# Mutating a nanobody against a glyoxalase-family protein

The target is a glyoxalase/bleomycin resistance protein/dioxygenase from Acidobacteriaceae.

Target sequence: MQLPFVHVELNTKDLEKTKAFYGELCGWEFNDATTEMGPYTTFLQGTLPSGGITTILDAPSPWLPYIGVEDIQAATDKAASLGANVFLRGHEVANVGWLSLLFDPNGTMVGLFQPVKM

Starting nanobody: QVQLQESGGGLVQAGGSLRLSCTASGRTDYIEEVGWFRQAPGKDREFVAAISWSGDSTDNAGSVKGRFTISRDNAKNTVYLQMNSLKPEDTAVYYCAALRIYSGDGFGPKFYWGQGTQVTVSS

Here is the predicted structure of the unmutated complex.
């Protein structure tokens, strides 16, 4: 069974320049939110994959794709058995789903995401 | 916001030990994970070890398994990296990172980094 990408995060040091670039290049529309932890901007809402932008300087990767999974704990266990290092295991985001953050055996960061059931 | 301060780096002979500390201050109530990363000259920053903020789970990179132990002192908001059997290949600047996950209408990881502490392992 092939698992799809379901979400991507873009880490940027300049939110407004990023919005301008991708708005012009791709026609993306952006929706801004202010959270307890700072701004979070979404794009491609309602598509697969969807997208988010954060302002994390020096993040391990500027793009962070998420692979959709049916069972976050089982998928994370399998990734670990295949040589991944697990940075965050099955963290619940209320009303959204569960995510894991991994480093694959070559040190590349990737996310796993289990959405809440509709 | 979250501020992180590393300490405990230094010069040590191969086979020796060091203990790094990472003390968190500010808005620590939303930290999910703390990790150690390292960067040797001319190389990419790489994952070393992580611990949940609760202290319940840990993970280590394969290159340091059996030699490095990550732990947390909840009372001091401090995460430790005990480094044993040090090798010259462990020479790097070691960075502490705290992870917070946005909550509410979306999600996204946010990393907060310390300024780093130098570890030099001489042969």
């Amino acid at each position: 069974m092939q698992l799809p990408f379901v979400h991507v995060e873009l880490n940027t040091k300049d939110l407004e320049k990023t919005k301008a670039f991708y708005g012009e290049l791709c026609g993306w529309e952006f929706n801004d939110a202010t959270t307890e932890m700072g701004p979070y901007t979404t794009f491609l809402q309602g598509t697969l994959p969807s997208g988010g932008i954060t302002t994390i300087l020096d993040a391990p990767s500027p793009w962070l794709p998420y692979i959709g999974v049916e069972d976050i704990q089982a998928a994370t266990d399998k990734a670990a058995s295949l040589g991944a290092n697990v940075f965050l295991r099955g963290h619940e985001v209320a009303n959204v789903g569960w995510l894991s953050l991994l480093f694959d055996p070559n040190g590349t960061m990737v996310g796993l995401f289990q959405p809440v059931k509709m | 916001q979250v501020q992180l301060q590393e300490s405990g780096g230094g010069l040590v002979q191969a086979g020796g030990s060091l203990r790094l500390s990472c003390t968190a201050s500010g808005r620590t109530d939303y930290i999910e994970e703390v990790g150690w990363f390292r960067q040797a000259p001319g190389k990419d920053r790489e994952f070393v070890a992580a611990i949940s903020w609760s202290g319940d789970s840990t993970d280590n990179a394969g290159s340091v398994k059996g030699r490095f132990t990550i732990s947390r002192d909840n009372a001091k908001n401090t995460v430790y990296l005990q480094m044993n059997s040090l090798k010259p290949e462990d020479t790097a600047v070691y960075y502490c990172a705290a992870l917070r996950i946005y909550s509410g209408d979306g999600f996204g990881p946010k990393f907060y980094w310390g300024q780093g502490t130098q570890v030099t392992v001489s042969s």

All structures and effects here are computed rather than measured, each effect coming from a comparison of predicted interfaces. Numbering is sequential along each chain, not an antibody scheme.

The nanobody's CDR3 lies across the target's strands and adjoining loops. CDR1 reaches target Glu36 and His91, while CDR2 and framework residues gather around target Phe87. Each mutant is compared with the reference, the best design so far, initially this one.

## 1. Phe107Tyr

Problem: What does adding a hydroxyl to this CDR3 ring do?

Solution: Predicted affinity falls. Phe107 nestles among target His7, Tyr66, Val93, Val96, Leu99 and Phe113, whereas tyrosine touches only Tyr40 and Val96. Binder Tyr30 and Tyr102 also lose contacts. This largely nonpolar pocket seems not to accommodate the hydroxyl.

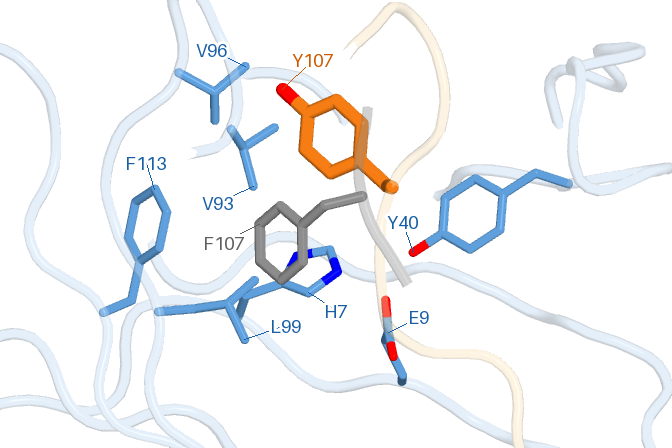
Phe107Tyr, old side chain gray and new orange, with target residues including Tyr40, Val96 and Phe113 in blue. In every panel, a dashed line is a polar contact in that particular model; the discussion ignores those that don't recur across predictions.

## 2. Tyr30Arg/Gly106Leu

Problem: How does arginine in CDR1 fare together with leucine in CDR3?

Solution: Predicted affinity holds steady, and neither mutation is kept. Arg30 forms a salt bridge with target Glu36, replacing tyrosine's hydrogen bond and packing. Leu106 rests on target Thr35 and Tyr40, where glycine made little contact. The changes may cancel, or each may matter little.

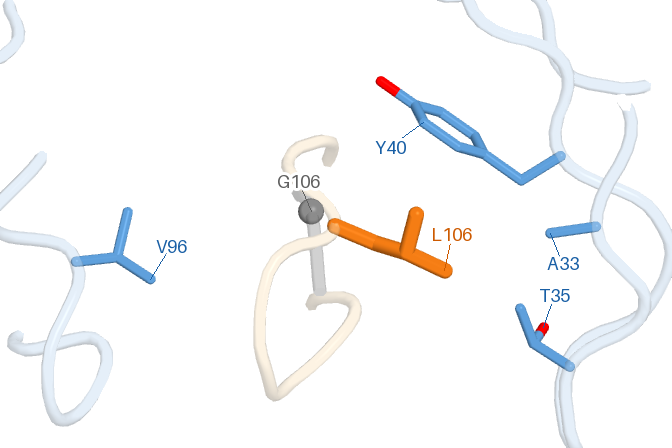
Gly106Leu with target Thr35, Tyr40 and Val96.

## 3. Gly104Arg

Problem: What happens when this CDR3 glycine becomes long and charged?

Solution: Predicted affinity falls. Glycine grazes target Ala94 and Val96, and arginine finds no lasting partner. Contacts do not explain the loss; the loop may need glycine's flexibility.

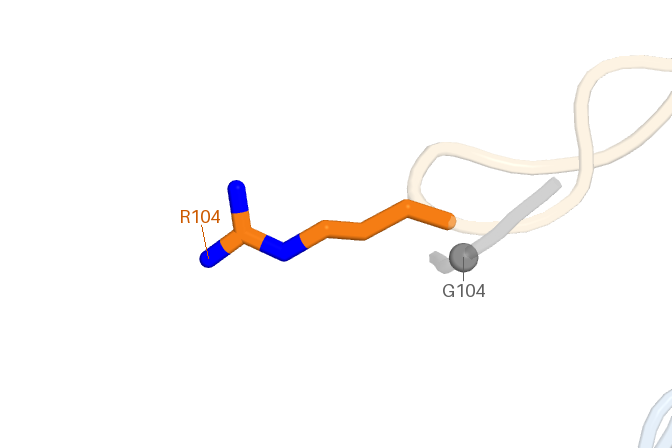
Gly104Arg, with no target residue near enough to draw.

## 4. Gly108Glu

Problem: How does an acid fare at this CDR3 position?

Solution: The result is a fall in predicted affinity. Glycine lightly brushes target Glu9 and Tyr40. Glutamate leans on Tyr40, but binder Tyr102 loses that partner, and binder Phe111 leaves target Ile56. Repulsion from target Glu9 may contribute.

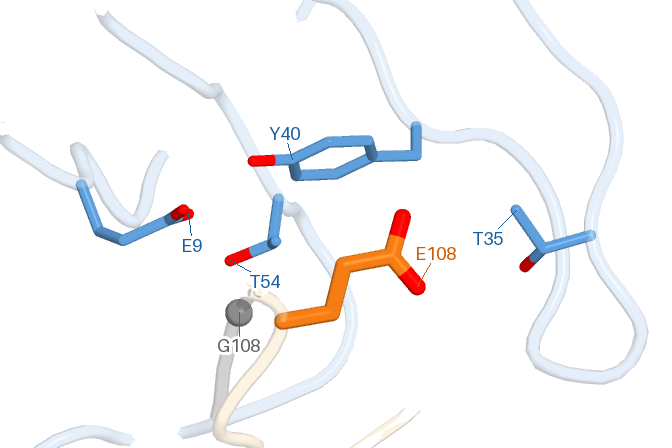
Gly108Glu with target Glu9, Thr35, Tyr40 and Thr54.

## 5. Lys110Tyr

Problem: What follows from exchanging this CDR3 charge for a ring?

Solution: Predicted affinity barely moves, so lysine stays. Tyrosine gives up a hydrogen bond to the backbone of target Met37, keeps contact with Ile56, and packs against Met37 and Thr54. That packing plausibly offsets the lost bond.

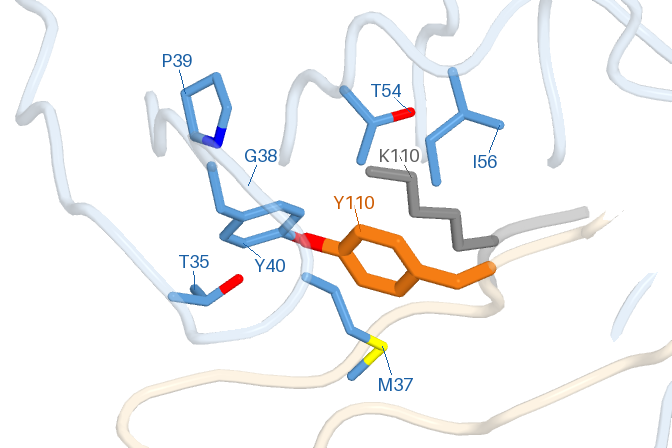
Lys110Tyr with target Met37, Thr54 and Ile56.

## 6. Pro109Leu

Problem: What does leucine do in place of CDR3's proline?

Solution: Predicted affinity rises, and this mutant becomes the reference. Proline touches target Glu9, Leu64 and Leu101. Leucine keeps Leu101 and reaches target Leu57, which binder Phe111 now also contacts. A longer hydrophobic side chain appears to suit these nonpolar neighbours.

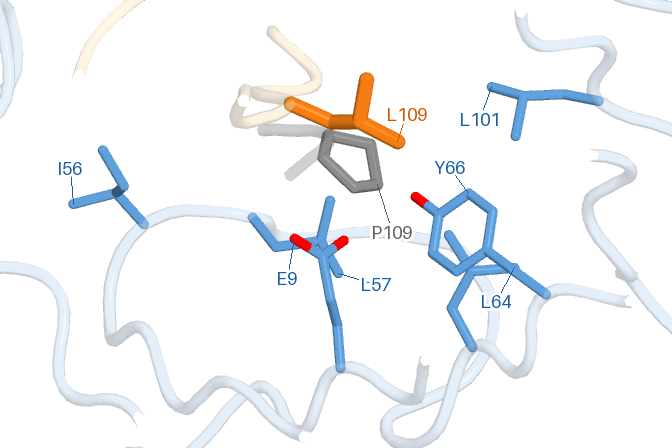
Pro109Leu with target Glu9, Leu57, Leu64 and Leu101.

## 7. Leu99Tyr

Problem: How does an aromatic residue fare at the start of CDR3?

Solution: Predicted affinity falls sharply. Binder Leu99 sits against target Phe87, Leu88 and Leu101. With tyrosine, the complex cannot be modelled reliably, so its contacts are unknown. The ring may be too bulky for this hydrophobic patch.

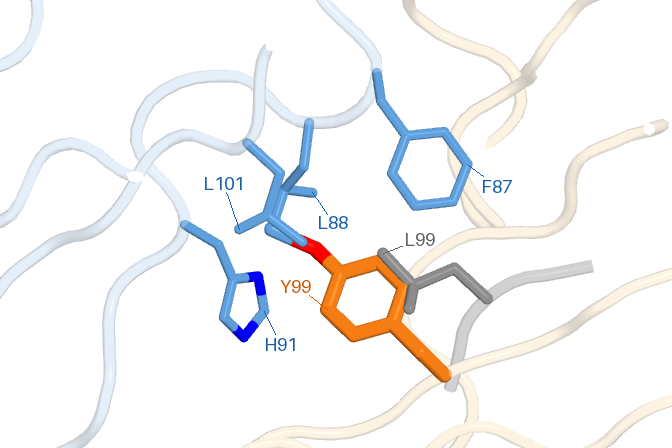
Leu99Tyr with target Phe87, Leu88, His91 and Leu101.

## 8. Phe111Ile

Problem: What happens when this CDR3 ring becomes a branched chain?

Solution: Predicted affinity is about level, and phenylalanine stays. Phe111 lines target Leu57 through Pro60, Phe87 and Met109, with a backbone hydrogen bond to Leu57. Isoleucine touches only target Ile56, which binder Lys110 releases. New salt bridges, from binder Arg45 and Asp59 to target Asp58 and Arg89 respectively, may compensate.

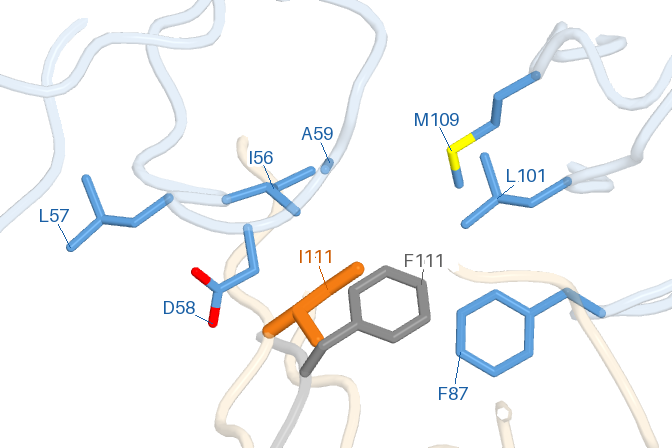
Phe111Ile with target Ile56, Leu57, Phe87 and Met109.

## 9. Ile101Val/Leu109Gln

Problem: What comes of shortening one CDR3 side chain and making another polar?

Solution: With this pair, predicted affinity falls. Valine preserves the contact with target His91. Gln109 trades packing against target Leu57 and Leu101 for hydrogen bonds to Glu9 and Tyr66, and binder Phe111 loses its packing against Leu57. The bonds may not repay the lost hydrophobic contact, though neither mutation is tested alone.

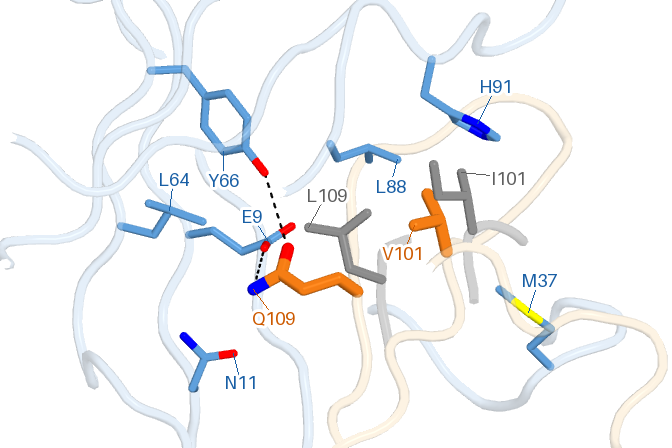
Ile101Val/Leu109Gln with target Glu9, Tyr66 and His91.

## 10. Ala50Pro/Phe107His

Problem: How does proline in CDR2 combine with histidine in CDR3?

Solution: Predicted affinity is essentially unchanged, and the reference stands. Proline touches target Phe87, as alanine does. His107 lies against target Tyr40, leaving phenylalanine's pocket, and binder Phe37 and Asp59 lose contacts too. The contacts do not explain why this costs so little.

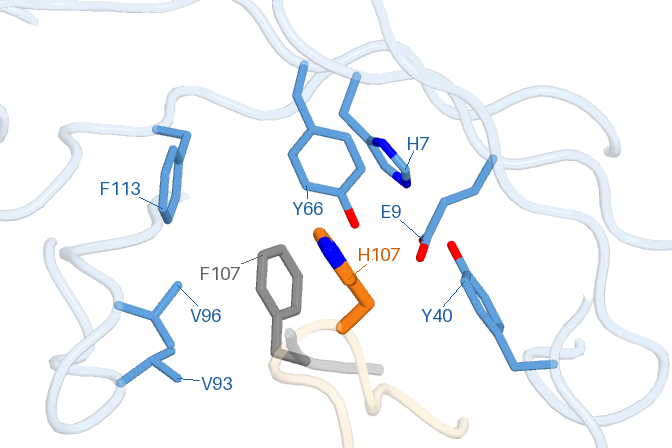
Phe107His with target Tyr40, Tyr66, Val93 and Phe113.

## 11. Glu32Asp/Gly108Arg

Problem: What do a shorter CDR1 acid and a CDR3 arginine do together?

Solution: Predicted affinity rises, and both join Leu109 in the reference. Asp32 still touches target His91. Where glycine only skims target Glu9, Arg108 hydrogen-bonds to Thr35 and Thr54 and rests on Tyr40. Binder Asp59 gains a salt bridge to target Arg89, and framework contacts extend. Arginine's reach and hydrogen-bond donors offer an explanation, but its share cannot be separated from aspartate's.

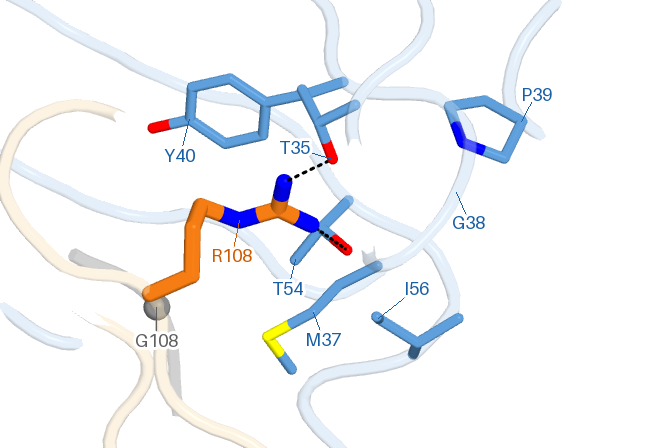
Gly108Arg with target Thr35, Tyr40 and Thr54.

## 12. Lys110Tyr

Problem: How does this CDR3 mutation fare in the current reference?

Solution: Predicted affinity falls steeply. Lysine now hydrogen-bonds to the backbone of target Ile56. Tyrosine loses that bond while packing against Met37, Ile56 and Leu57. Binder Phe111 also loses its backbone bond to target Leu57 and its contact with Asp58. Since this swap is neutral in mutant 5, the intervening mutations may leave less room for a ring.

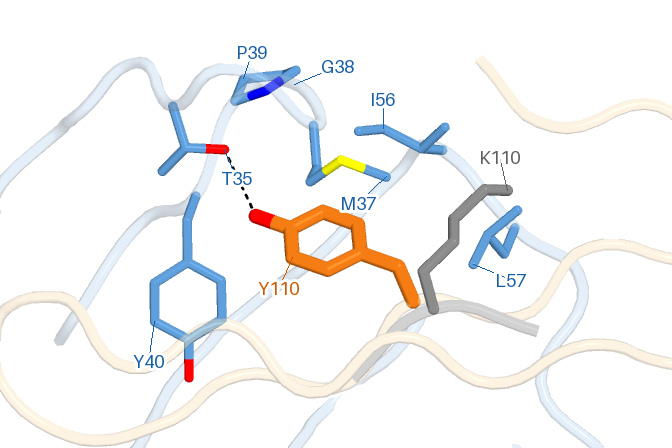
Lys110Tyr with target Met37, Ile56 and Leu57.

## 13. Arg100His

Problem: What does histidine do in place of this CDR3 arginine?

Solution: Little changes in predicted affinity, so arginine remains. Either side chain rests on target Met37, which binder Tyr30 also touches in the mutant. The positive charge appears dispensable.

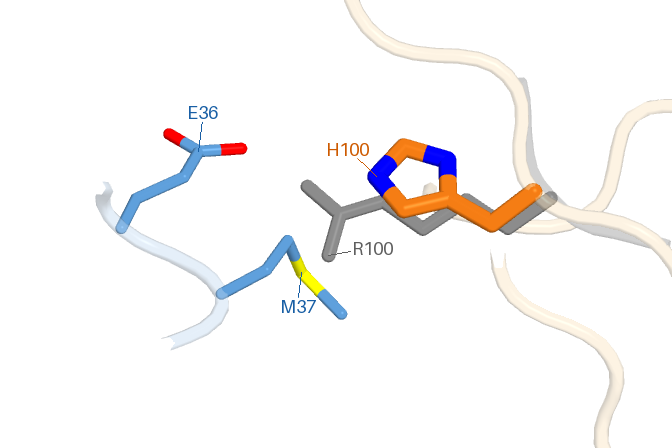
Arg100His with target Glu36 and Met37.

## 14. Phe107Ser

Problem: What happens with a small polar residue at this CDR3 position?

Solution: Predicted affinity falls. Phenylalanine contacts target Tyr66, Val93, Leu99 and Phe113, while serine makes no persistent contact. It is probably too short to fill the pocket or pack elsewhere.

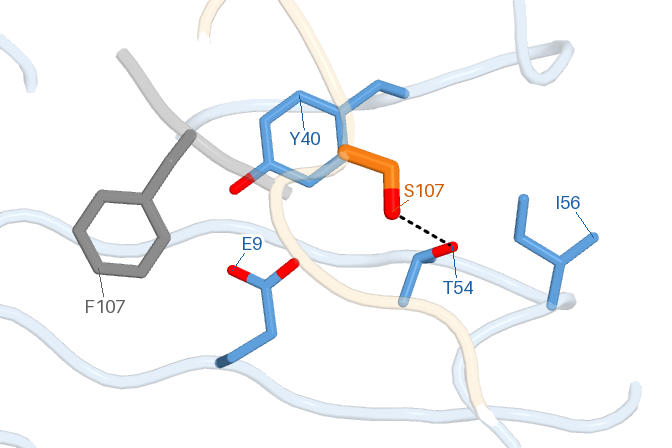
Phe107Ser, the old binder overlaid on the new pose, with target Glu9, Tyr40, Thr54 and Ile56.

## 15. Gly106His

Problem: What does a ring do in place of this CDR3 glycine?

Solution: Predicted affinity stays about the same, and glycine is retained. A glancing contact with target Val96 gives way to packing against His7. As with leucine earlier, added bulk seems tolerated without benefit.

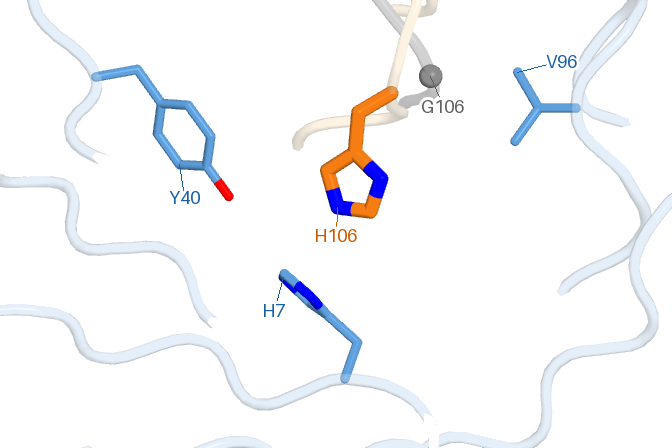
Gly106His with target His7, Tyr40 and Val96.

## 16. Tyr102His

Problem: How does a smaller ring fare at this CDR3 position?

Solution: A rise in predicted affinity makes this mutant the reference. Tyrosine touches target Met37; histidine keeps that contact and adds packing and a hydrogen bond with Glu36. Binder Leu109 also reaches target Leu99. The compact imidazole seems better placed to pair with the acid.

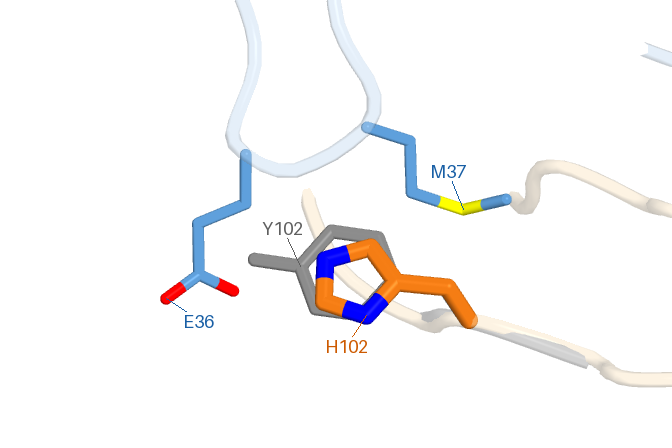
Tyr102His with target Glu36 and Met37.

## The resulting design

The best design carries Glu32Asp/Tyr102His/Gly108Arg/Pro109Leu. Its predicted affinity is far above the starting design's, and its interface is modelled with confidence.

Final sequence: QVQLQESGGGLVQAGGSLRLSCTASGRTDYIDEVGWFRQAPGKDREFVAAISWSGDSTDNAGSVKGRFTISRDNAKNTVYLQMNSLKPEDTAVYYCAALRIHSGDGFRLKFYWGQGTQVTVSS

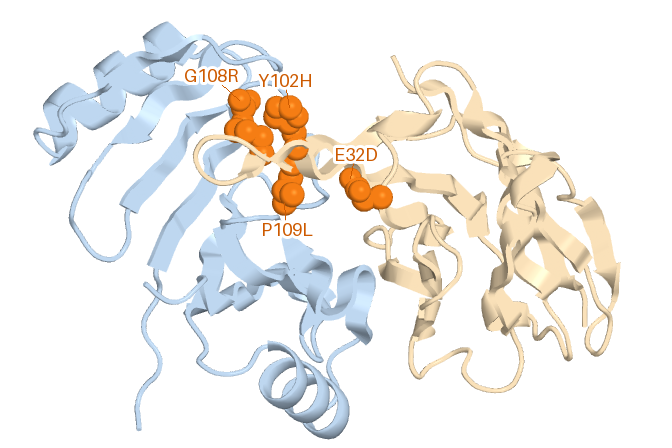
The final complex, target pale blue and binder pale orange, with side chains that differ from the start as orange spheres.

## What this target wants

Against the target's strands, the predictions favor hydrophobic binder residues: Leu99 on target Phe87, Phe107 in the pocket by target Tyr66 and Phe113, and Leu109 on target Leu99 and Leu101. Binder Phe37 and Phe47 also cover target Phe87, though neither is varied.

Toward the target's loops, they favor hydrogen-bond donors: His102 for target Glu36, Lys110 for the backbone of target Ile56, and Arg108, introduced with Asp32, for target Thr35 and Thr54. Binder positions 100, 106 and 111 tolerate the replacements tried.

They disfavor tyrosine at binder position 99, arginine at 104, tyrosine or serine at 107, glutamate at 108, the Val101/Gln109 pair, and tyrosine at 110 once Asp32, Arg108 and Leu109 are present.